# Reading an antibody interface with the pyocin activator protein PrtN

Target sequence, from gammaproteobacterial PrtN: MALPSEPTTRSLLAEKFNYQPFIPLVEVAELLFGMSATTIKRKAAQQDLPFPVVRLSGSQKSPWLVSFDDLVKFVERKRLQNEKIWKKNNGSRRVSFRY

Starting antibody Fv, heavy and light variable domains: VH: EVQLVQSGAEVKKPGSSVKVSCKASGGTSKKYLVSWVRQAPGQGLEWMGGIIPIIDLPNYAQKFQGRVTITADESTSTAYMELSSLRSEDTAVYYCARWVVSEDSLTISWGQGTLVTVSS VL: NFMLTQPHSVSESPGKTVTISCTRSSGSIGDNYVYWYQQRPGSAPTTVIYRFDERASGVPDRFSGSIDSSSNSASLTISGLKTEDEADYYCQSADISTRTYVFGGGTKLTVL

Here is the predicted structure of the unmutated complex.
């Protein structure tokens, strides 16, 4: 069984994001959640996203960002949730999901 | 502009699996979603699932959870959709769509479709 | 999950205006972007509208998109109808909590 460690996942994601420490929330949120700009701004201001977000300045024109580290944590959490669902369904020895 | 080319039509027996590929060319962005959509004869579009390849994060419609696996190979710019335990009602054209998001723009490109026929 | 409901068919004469509705069953229509696709017989879909109201490249400005929070719906409006507009039209939106997408049932537009 190959268990990806957080350092391995981090290395792969860092390479894919060109080693950016912060990623624009608008790029990630539409791809991840289909969020509209209005919803992105509201949820970001309320810190009502599954990861913390920041603005690097106090200006309302400053973009919302998610740190690379927090994105990695989110990806790892979702992978573990999917694995847990898979293992629950495979407890019967025969690998078959109900539709 | 990104062009998407899918693998060719397939004829499959019930109970088997099919794996459809979707290869992108001409694009430079690494921040994209590949969505898989099917259309049974005479029916509407049905979202099956998708993947964000840069973070390797697939997600599936509840109807297909457990039967569909979506993967991507960034080195070849190719996404894959595998549907297992095929039944006759899985006969459909399977499309990929690629969503590329940037600061102020979005592009959604569609593949040409792949007919999968499930029959004895 | 939620549903997007479209009329099964609409028809109108060339030169006239048609509006195709897309009503969301739960959650606010404005929380997730709505996308519109055109599919001509025998062809793959093409994208007409991004993000509620942004036309895709090459789409004439007689196509427009909008949302209405009071009816919880999106609309595709096509003015100056032409015979080449005859196609199936689909809306699509997402569910933030499940990260899943849903298509409307599709609307067959006939240009008489």
């Amino acid at each position: 069984m190959a268990l990806p460690s957080e350092p391995t996942t981090r290395s792969l994601l860092a390479e894919k994001f060109n080693y950016q420490p912060f990623i624009p929330l608008v790029e990630v949120a539409e791809l991840l959640f289909g969020m509209s700009a209005t919803t992105i701004k509201r949820k970001a201001a309320q810190q009502d996203l599954p990861f913390p977000v920041v603005r690097l300045s106090g200006s309302q024109k400053s973009p919302w960002l998610v740190s690379f580290d927090d994105l990695v944590k989110f990806v790892e959490r979702k992978r573990l949730q999917n694995e847990k669902i898979w293992k629950k369904n495979n407890g019967s020895r025969r690998v078959s999901f109900r539709y | 502009e990104v062009q998407l080319v899918q693998s060719g039509a397939e004829v499959k027996k019930p109970g088997s699996s099919v794996k459809v590929s979707c290869k992108a060319s001409g694009g430079t962005s690494k921040k994209y979603l590949v969505s898989w959509v099917r259309q049974a004869p005479g029916q509407g579009l049905e979202w099956m699932g998708g993947i964000i390849p840069i973070i390797d994060l697939p997600n599936y419609a509840q109807k297909f959870q457990g039967r569909v696996t979506i993967t991507a190979d960034e080195s070849t710019s190719t996404a894959y959709m595998e549907l297992s335990s095929l039944r006759s009602e899985d006969t459909a054209v399977y499309y990929c769509a690629r969503w590329v998001v940037s600061e102020d723009s979005l592009t959604i490109s569609w593949g040409q479709g792949t007919l999968v026929t499930v029959s004895s | 999950n939620f549903m997007l409901t479209q009329p099964h068919s609409v028809s109108e004469s060339p030169g006239k205006t048609v509006t195709i509705s897309c009503t969301r069953s739960s959650g606010s229509i404005g929380d997730n972007y709505v996308y519109w696709y055109q599919q001509r017989p025998g062809s793959a879909p093409t994208t007409v509208i991004y993000r509620f109201d942004e036309r895709a490249s090459g789409v004439p400005d007689r196509f427009s998109g909008s949302i209405d929070s009071s009816s919880n719906s999106a609309s595709l409006t096509i003015s100056g109808l032409k015979t080449e507009d005859e196609a199936d039209y689909y809306c699509q939106s997402a569910d933030i909590s499940t990260r899943t997408y849903v298509f409307g049932g599709g609307t067959k537009l006939t240009v008489l």

The site on PrtN is mostly helical. The heavy chain's second binding loop, CDR-H2, lies against a hydrophobic patch that includes target L13, F17, L31, L32 and V75. The light chain's CDR-L1 hydrogen-bonds along target F33 to T39, which spans a short loop between helices. Salt bridges join heavy K31 to target E27, light R51 to target E30, and light D31 to target R42.

All structures and outcomes here come from computational prediction and assessment of the interface, and none is measured. Numbering runs sequentially along each chain. Every round edits the best design so far, called the incumbent.

## 1. Heavy P53L/I55F

Relative to the starting design, heavy P53L/I55F is predicted to bind better. In CDR-H2, heavy I55 rests against target L13 and V75. The larger phenylalanine also reaches target F17, V28, L32 and L71, and makes a backbone hydrogen bond with target R79. Heavy position 53 only grazes target K16 either way, and light D31 loses a backbone hydrogen bond to target T39.

Fuller coverage of the hydrophobic patch is the likely explanation, although paired edits cannot be credited separately. Both carry forward.

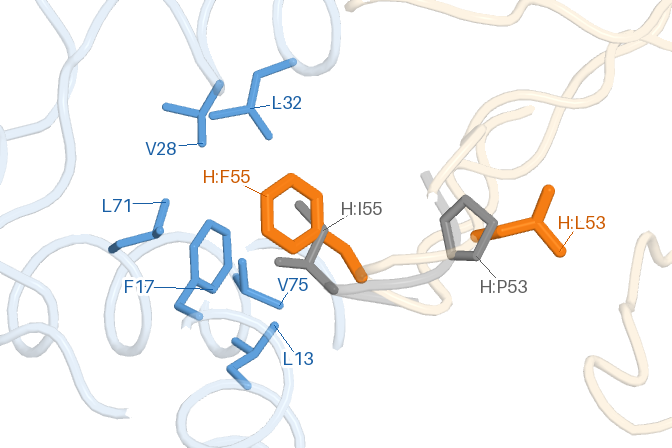
Heavy I55F/P53L with target L13, F17, V28, L32, L71 and V75, showing old side chains in gray, new ones in orange and target residues in blue. Only one of the repeated predictions is pictured each time, with dashes for its possible hydrogen bonds; the description keeps to bonds found in a majority of the models.

## 2. Heavy L57Y

Next comes heavy L57Y, and predicted binding worsens. The leucine sits against target K78, whose long hydrocarbon stem offers a nonpolar surface. The tyrosine only brushes target K78 and N82, and heavy Q65 loses contact with target I85. In this version of the antibody, the ring seems not to seat well. The incumbent stays.

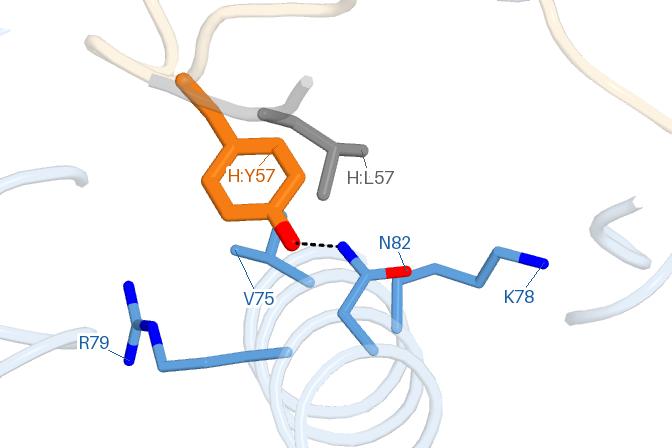
Heavy L57Y beside target V75, K78, R79 and N82.

## 3. Light D31R/R99L

With light D31R/R99L, modelled binding suffers. In CDR-L1, light D31 pairs with target R42 and hydrogen-bonds to target T39. Arginine makes backbone hydrogen bonds with target S36 and T39 but forfeits the salt bridge. In CDR-L3, leucine at light 99 keeps contact with target F33 and trades target L32 for K78.

Reversing a charge opposite a target arginine is the plausible cost, though either edit could contribute. New backbone hydrogen bonds elsewhere do not compensate, and neither edit is kept.

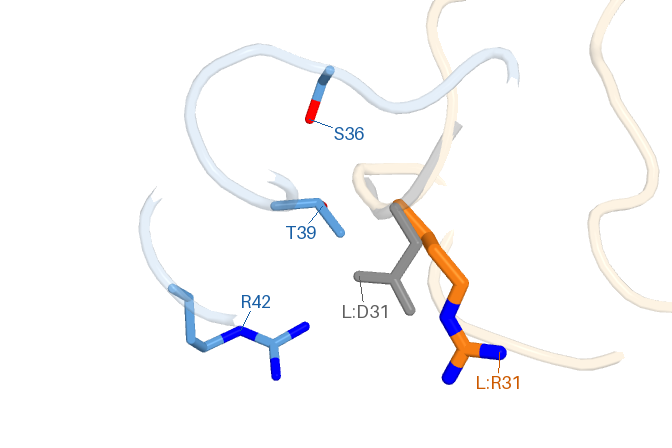
Light D31R with target S36, T39 and R42.

## 4. Heavy D56Y

The heavy D56Y variant shows essentially unchanged binding in the prediction. Aspartate and tyrosine alike make only glancing contact with target R79. Although it neighbours heavy F55, this position appears too peripheral for an aromatic ring to add much. The incumbent keeps heavy D56.

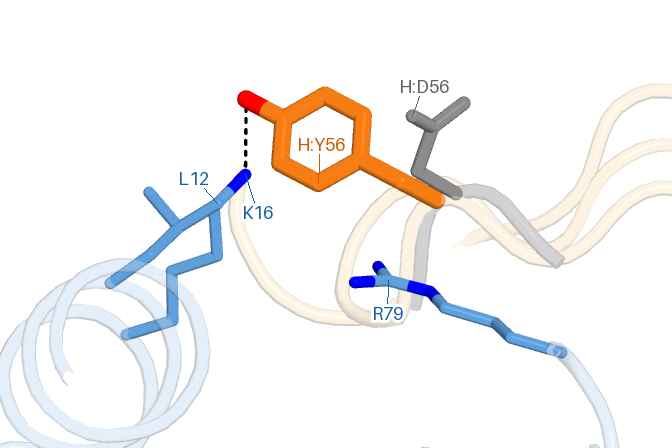
Heavy D56Y near target L12, K16 and R79.

## 5. Heavy L53N/light Y33N

The complex carrying heavy L53N/light Y33N is expected to hold about as tightly as the incumbent's. Heavy 53 remains at the fringe of target K16. Light Y33 lies against target E30, M35 and S36 and hydrogen-bonds to the backbone of target A37. Asparagine still touches target S36, but hydrogen-bonds to target E30 and the backbone of M35. The main-chain bond to target G34 survives.

Nearby, light D31 gains a hydrogen bond and light N32 loses one. New polar contacts may roughly repay the lost packing. Neither edit carries forward.

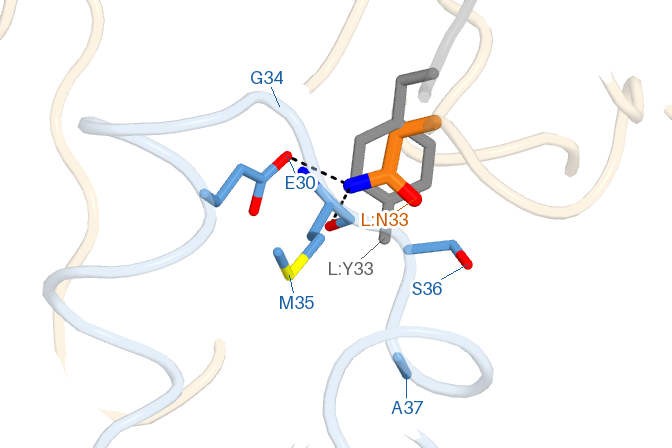
Light Y33N with target E30, G34, M35, S36 and A37.

## 6. Heavy D56E

Introduced into the incumbent, heavy D56E has no appreciable effect on computed binding. Glutamate keeps the negative charge and reaches one carbon farther, yet merely skims target K16 and R79. Having opposite charges nearby does not guarantee a salt bridge. The incumbent is unchanged.

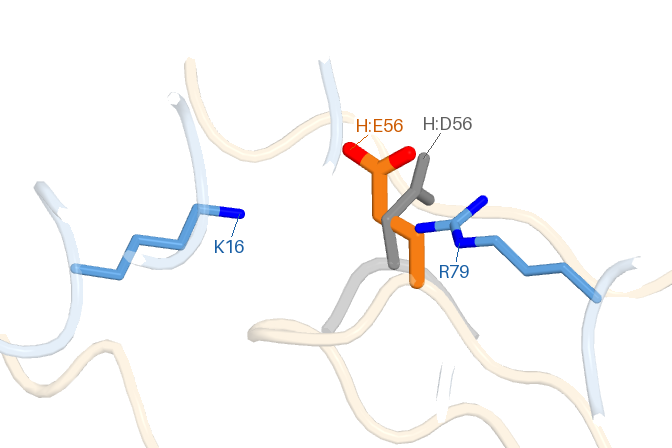
Heavy D56E near target K16 and R79.

## 7. Heavy L57V/light N32D

Compared with the incumbent, heavy L57V/light N32D is predicted to bind far worse. The variant cannot be placed reliably on the target, so only the old contacts can guide us. Heavy L57 leans on target K78, and light N32 hydrogen-bonds to the backbone of target F33 and G34.

Asparagine's amide can donate hydrogen bonds to backbone carbonyls, which a charged aspartate cannot do. Valine, meanwhile, may be too short to reach target K78. Either or both could be responsible, and both are dropped.

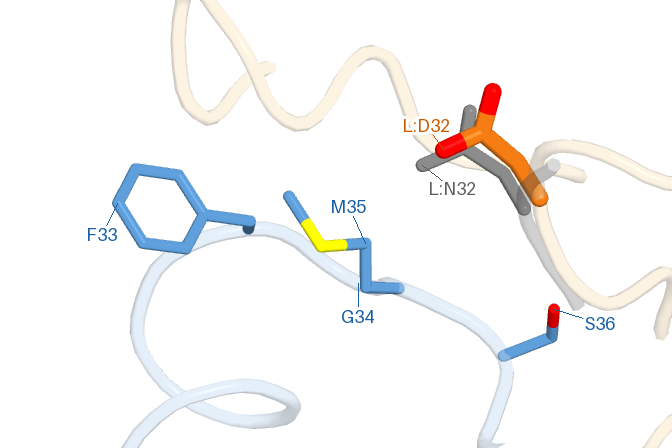
Light N32D, laid onto the earlier design's pose, with target F33, G34, M35 and S36.

## 8. Light G30H/D31L

The edits here are light G30H/D31L, and predicted binding worsens. Histidine at light 30 keeps the backbone hydrogen bond with target S36 and adds one with T39. Leucine at light 31 still contacts both, but cannot supply aspartate's side-chain hydrogen bond to target T39 or its salt bridge with target R42.

As in round 3, removing light D31 accompanies a decline. This suggests that its carboxylate matters, though neither round changes it alone. The incumbent stands.

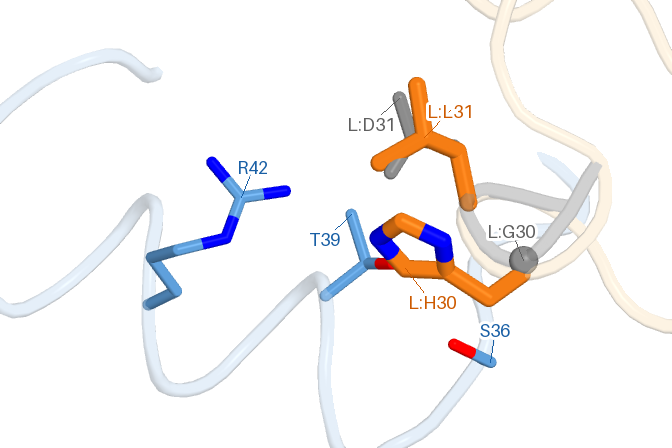
Light D31L/G30H with target S36, T39 and R42.

## 9. Light I96S

For light I96S, modelled binding improves. This CDR-L3 isoleucine touches target F33 and M35. Serine retains both contacts and adds a hydrogen bond to the backbone of target F33. The edit is isolated, so the gain belongs to it, probably through that bond. Even a hydrophobic target residue has a polar backbone that a small hydroxyl-bearing side chain can use. Light S96 joins the incumbent.

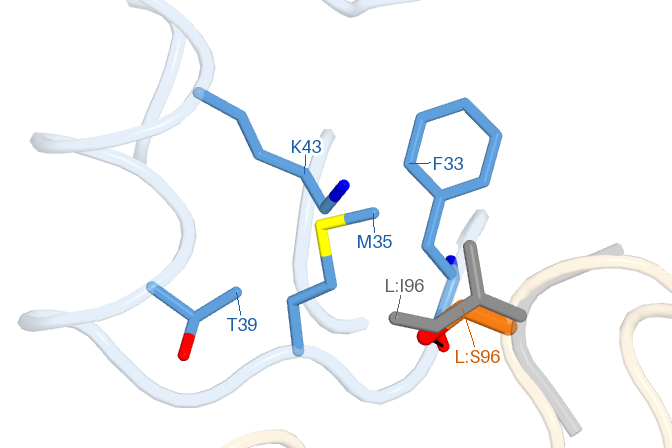
Light I96S with target F33, M35, T39 and K43.

## 10. Heavy I52V/L106V

The heavy I52V/L106V variant shows about the same predicted binding. Shortening heavy I52 preserves contact with target L31 but gives up L32. Heavy 106, in CDR-H3, hardly meets target E30 in either form.

Elsewhere, heavy K31 gains contact with target F17 and light R51 settles against target E30, while heavy Q65 leaves target I85 and light S96 leaves target M35. These small shifts may cancel. Neither edit is adopted in this round.

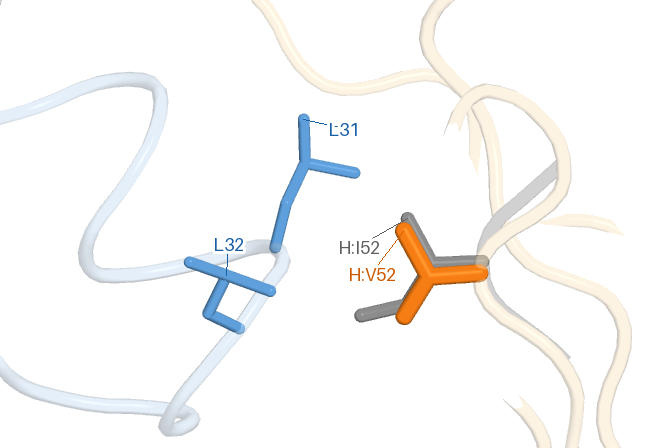
Heavy I52V beside target L31 and L32.

## 11. Heavy I54V/F55I

The complex with heavy I54V/F55I is expected to hold less tightly than the incumbent's. Valine at heavy 54 still touches target K16 and F17 but loses a backbone hydrogen bond to K16. Isoleucine at heavy 55 retains target L13 and V75 while letting go of F17, V28, L32 and L71.

This mirrors round 1 and strengthens the inference that the patch favors a large aromatic side chain, although heavy I54V may share the blame. The incumbent keeps heavy I54 and F55.

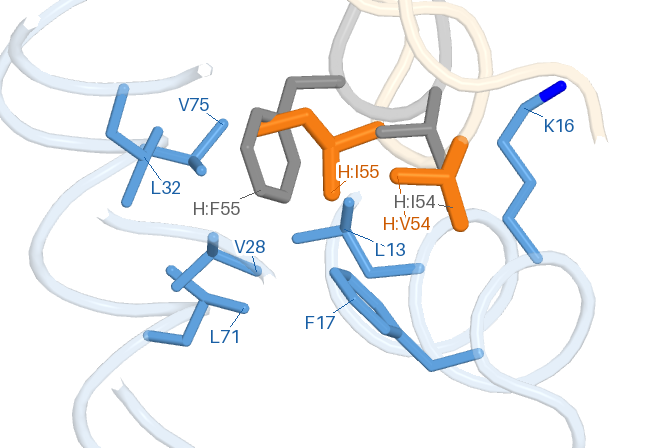
Heavy F55I/I54V with target L13, K16, F17, V28, L32, L71 and V75.

## 12. Heavy I52F/heavy L57W/light R51Y

Against the incumbent, heavy I52F/heavy L57W/light R51Y is predicted to bind far worse. No trustworthy bound arrangement emerges, so the new contacts are unknown. In the incumbent, heavy I52 meets target L31 and L32, heavy L57 meets target K78, and light R51 pairs with target E30. The bulky rings may crowd CDR-H2, and tyrosine lacks the charge for the salt bridge. These possibilities cannot be separated, and all three edits are discarded.

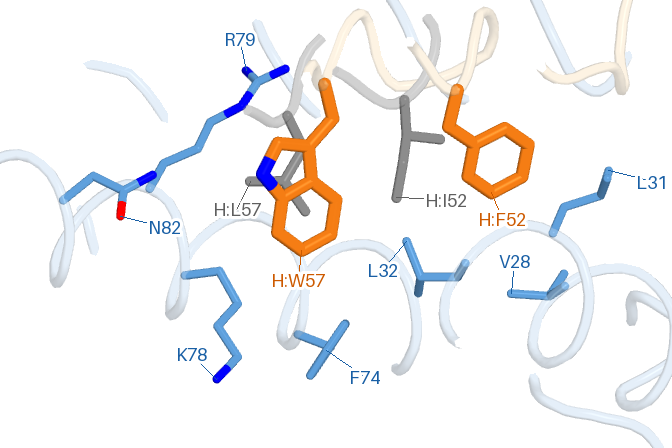
Heavy L57W/I52F with target V28, L31, L32, F74, K78, R79 and N82.

## 13. Light R51N

This round concerns light R51N alone, and computed binding worsens. The CDR-L2 arginine forms a salt bridge with target E30, which the shorter, neutral asparagine scarcely reaches. Light Y35 also loses its hydrogen bond to that glutamate. The arginine therefore seems to support a small polar network as well as supplying charge. It stays in the incumbent.

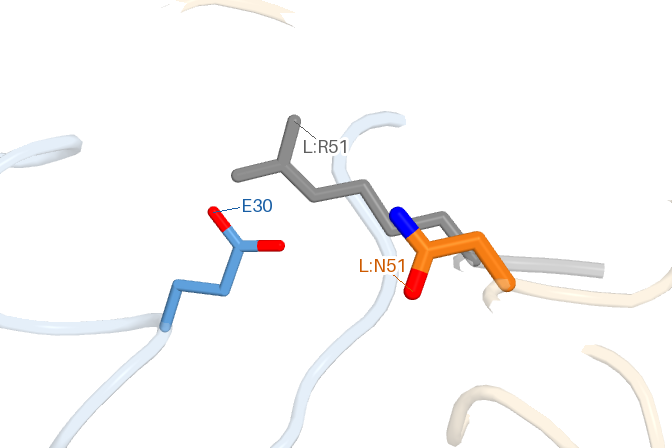
Light R51N opposite target E30.

## 14. Heavy L106V

Here the edit is heavy L106V by itself, and predicted binding holds about level. Both side chains have only marginal contact with target E30. Light G30 gains a backbone hydrogen bond to target T39 and light R51 adds packing against target E30, without any clear benefit. The incumbent remains as it is.

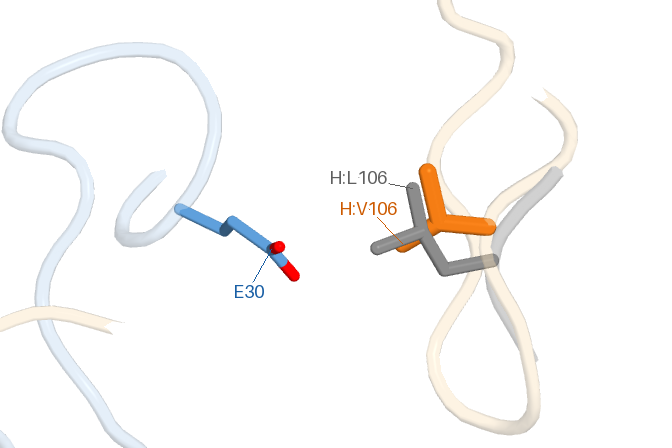
Heavy L106V near target E30.

## 15. Heavy L53P/L57Y/L106V

With heavy L53P/L57Y/L106V, predicted binding improves. The restored proline at heavy 53 makes no lasting target contact, and heavy V106 stays peripheral. Heavy Y57, however, lies against target L32 as well as K78, where leucine engages only K78. Heavy K30, K31 and L33 gain contacts with target K16, F17 and L31, respectively. In exchange, heavy P58 loses a backbone hydrogen bond to target N82, heavy Q65 its contact with target I85, and heavy E74 its salt bridge with target K16.

Recall that heavy L57Y alone is unfavorable in round 2, and heavy L106V alone is neutral. Proline restricts backbone shape, so it may set CDR-H2 in a form that seats the tyrosine. That remains an inference, since heavy L53P is never tested alone and the background now includes light S96. All three edits carry forward.

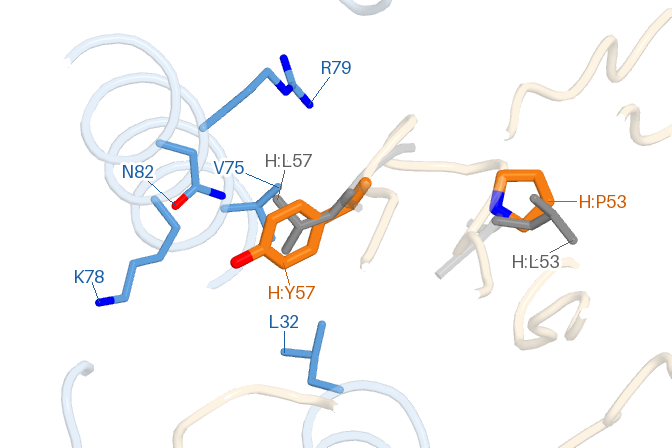
Heavy L57Y/L53P with target L32, V75, K78, R79 and N82.

## The resulting design

The best design overall is the round 15 variant: VH: EVQLVQSGAEVKKPGSSVKVSCKASGGTSKKYLVSWVRQAPGQGLEWMGGIIPIFDYPNYAQKFQGRVTITADESTSTAYMELSSLRSEDTAVYYCARWVVSEDSVTISWGQGTLVTVSS VL: NFMLTQPHSVSESPGKTVTISCTRSSGSIGDNYVYWYQQRPGSAPTTVIYRFDERASGVPDRFSGSIDSSSNSASLTISGLKTEDEADYYCQSADSSTRTYVFGGGTKLTVL

It differs from the start by heavy I55F/L57Y/L106V and light I96S. It is predicted to bind far better than the start, with moderate confidence in the modelled interface.

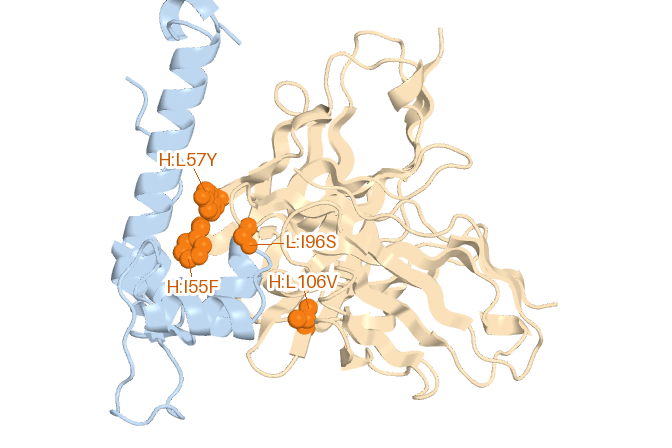
The whole final complex, with the target in pale blue, the antibody in pale orange and the side chains that differ from the start as orange spheres.

## What PrtN wants from a binder

On the heavy side, the predictions favor hydrophobic coverage of the target's helices. Phenylalanine at heavy 55 reaches target L13, F17, L71 and V75, supported by aliphatic residues at heavy 52 and 54. Tyrosine at heavy 57 is favored only in context, here alongside heavy P53 and V106. Heavy 56 and 106 tolerate the substitutions tried.

On the light side, they favor matched polar groups: an acid at light 31 for target R42 and T39, arginine at light 51 with light Y35 for target E30, and small hydrogen-bond donors at light 32 and 96 for the backbone around target F33.

The predictions argue against removing either light-chain salt bridge. With less certainty about the individual edits, they also discourage shrinking heavy 55, placing an acid at light 32, or putting bulky rings at heavy 52 and 57 together.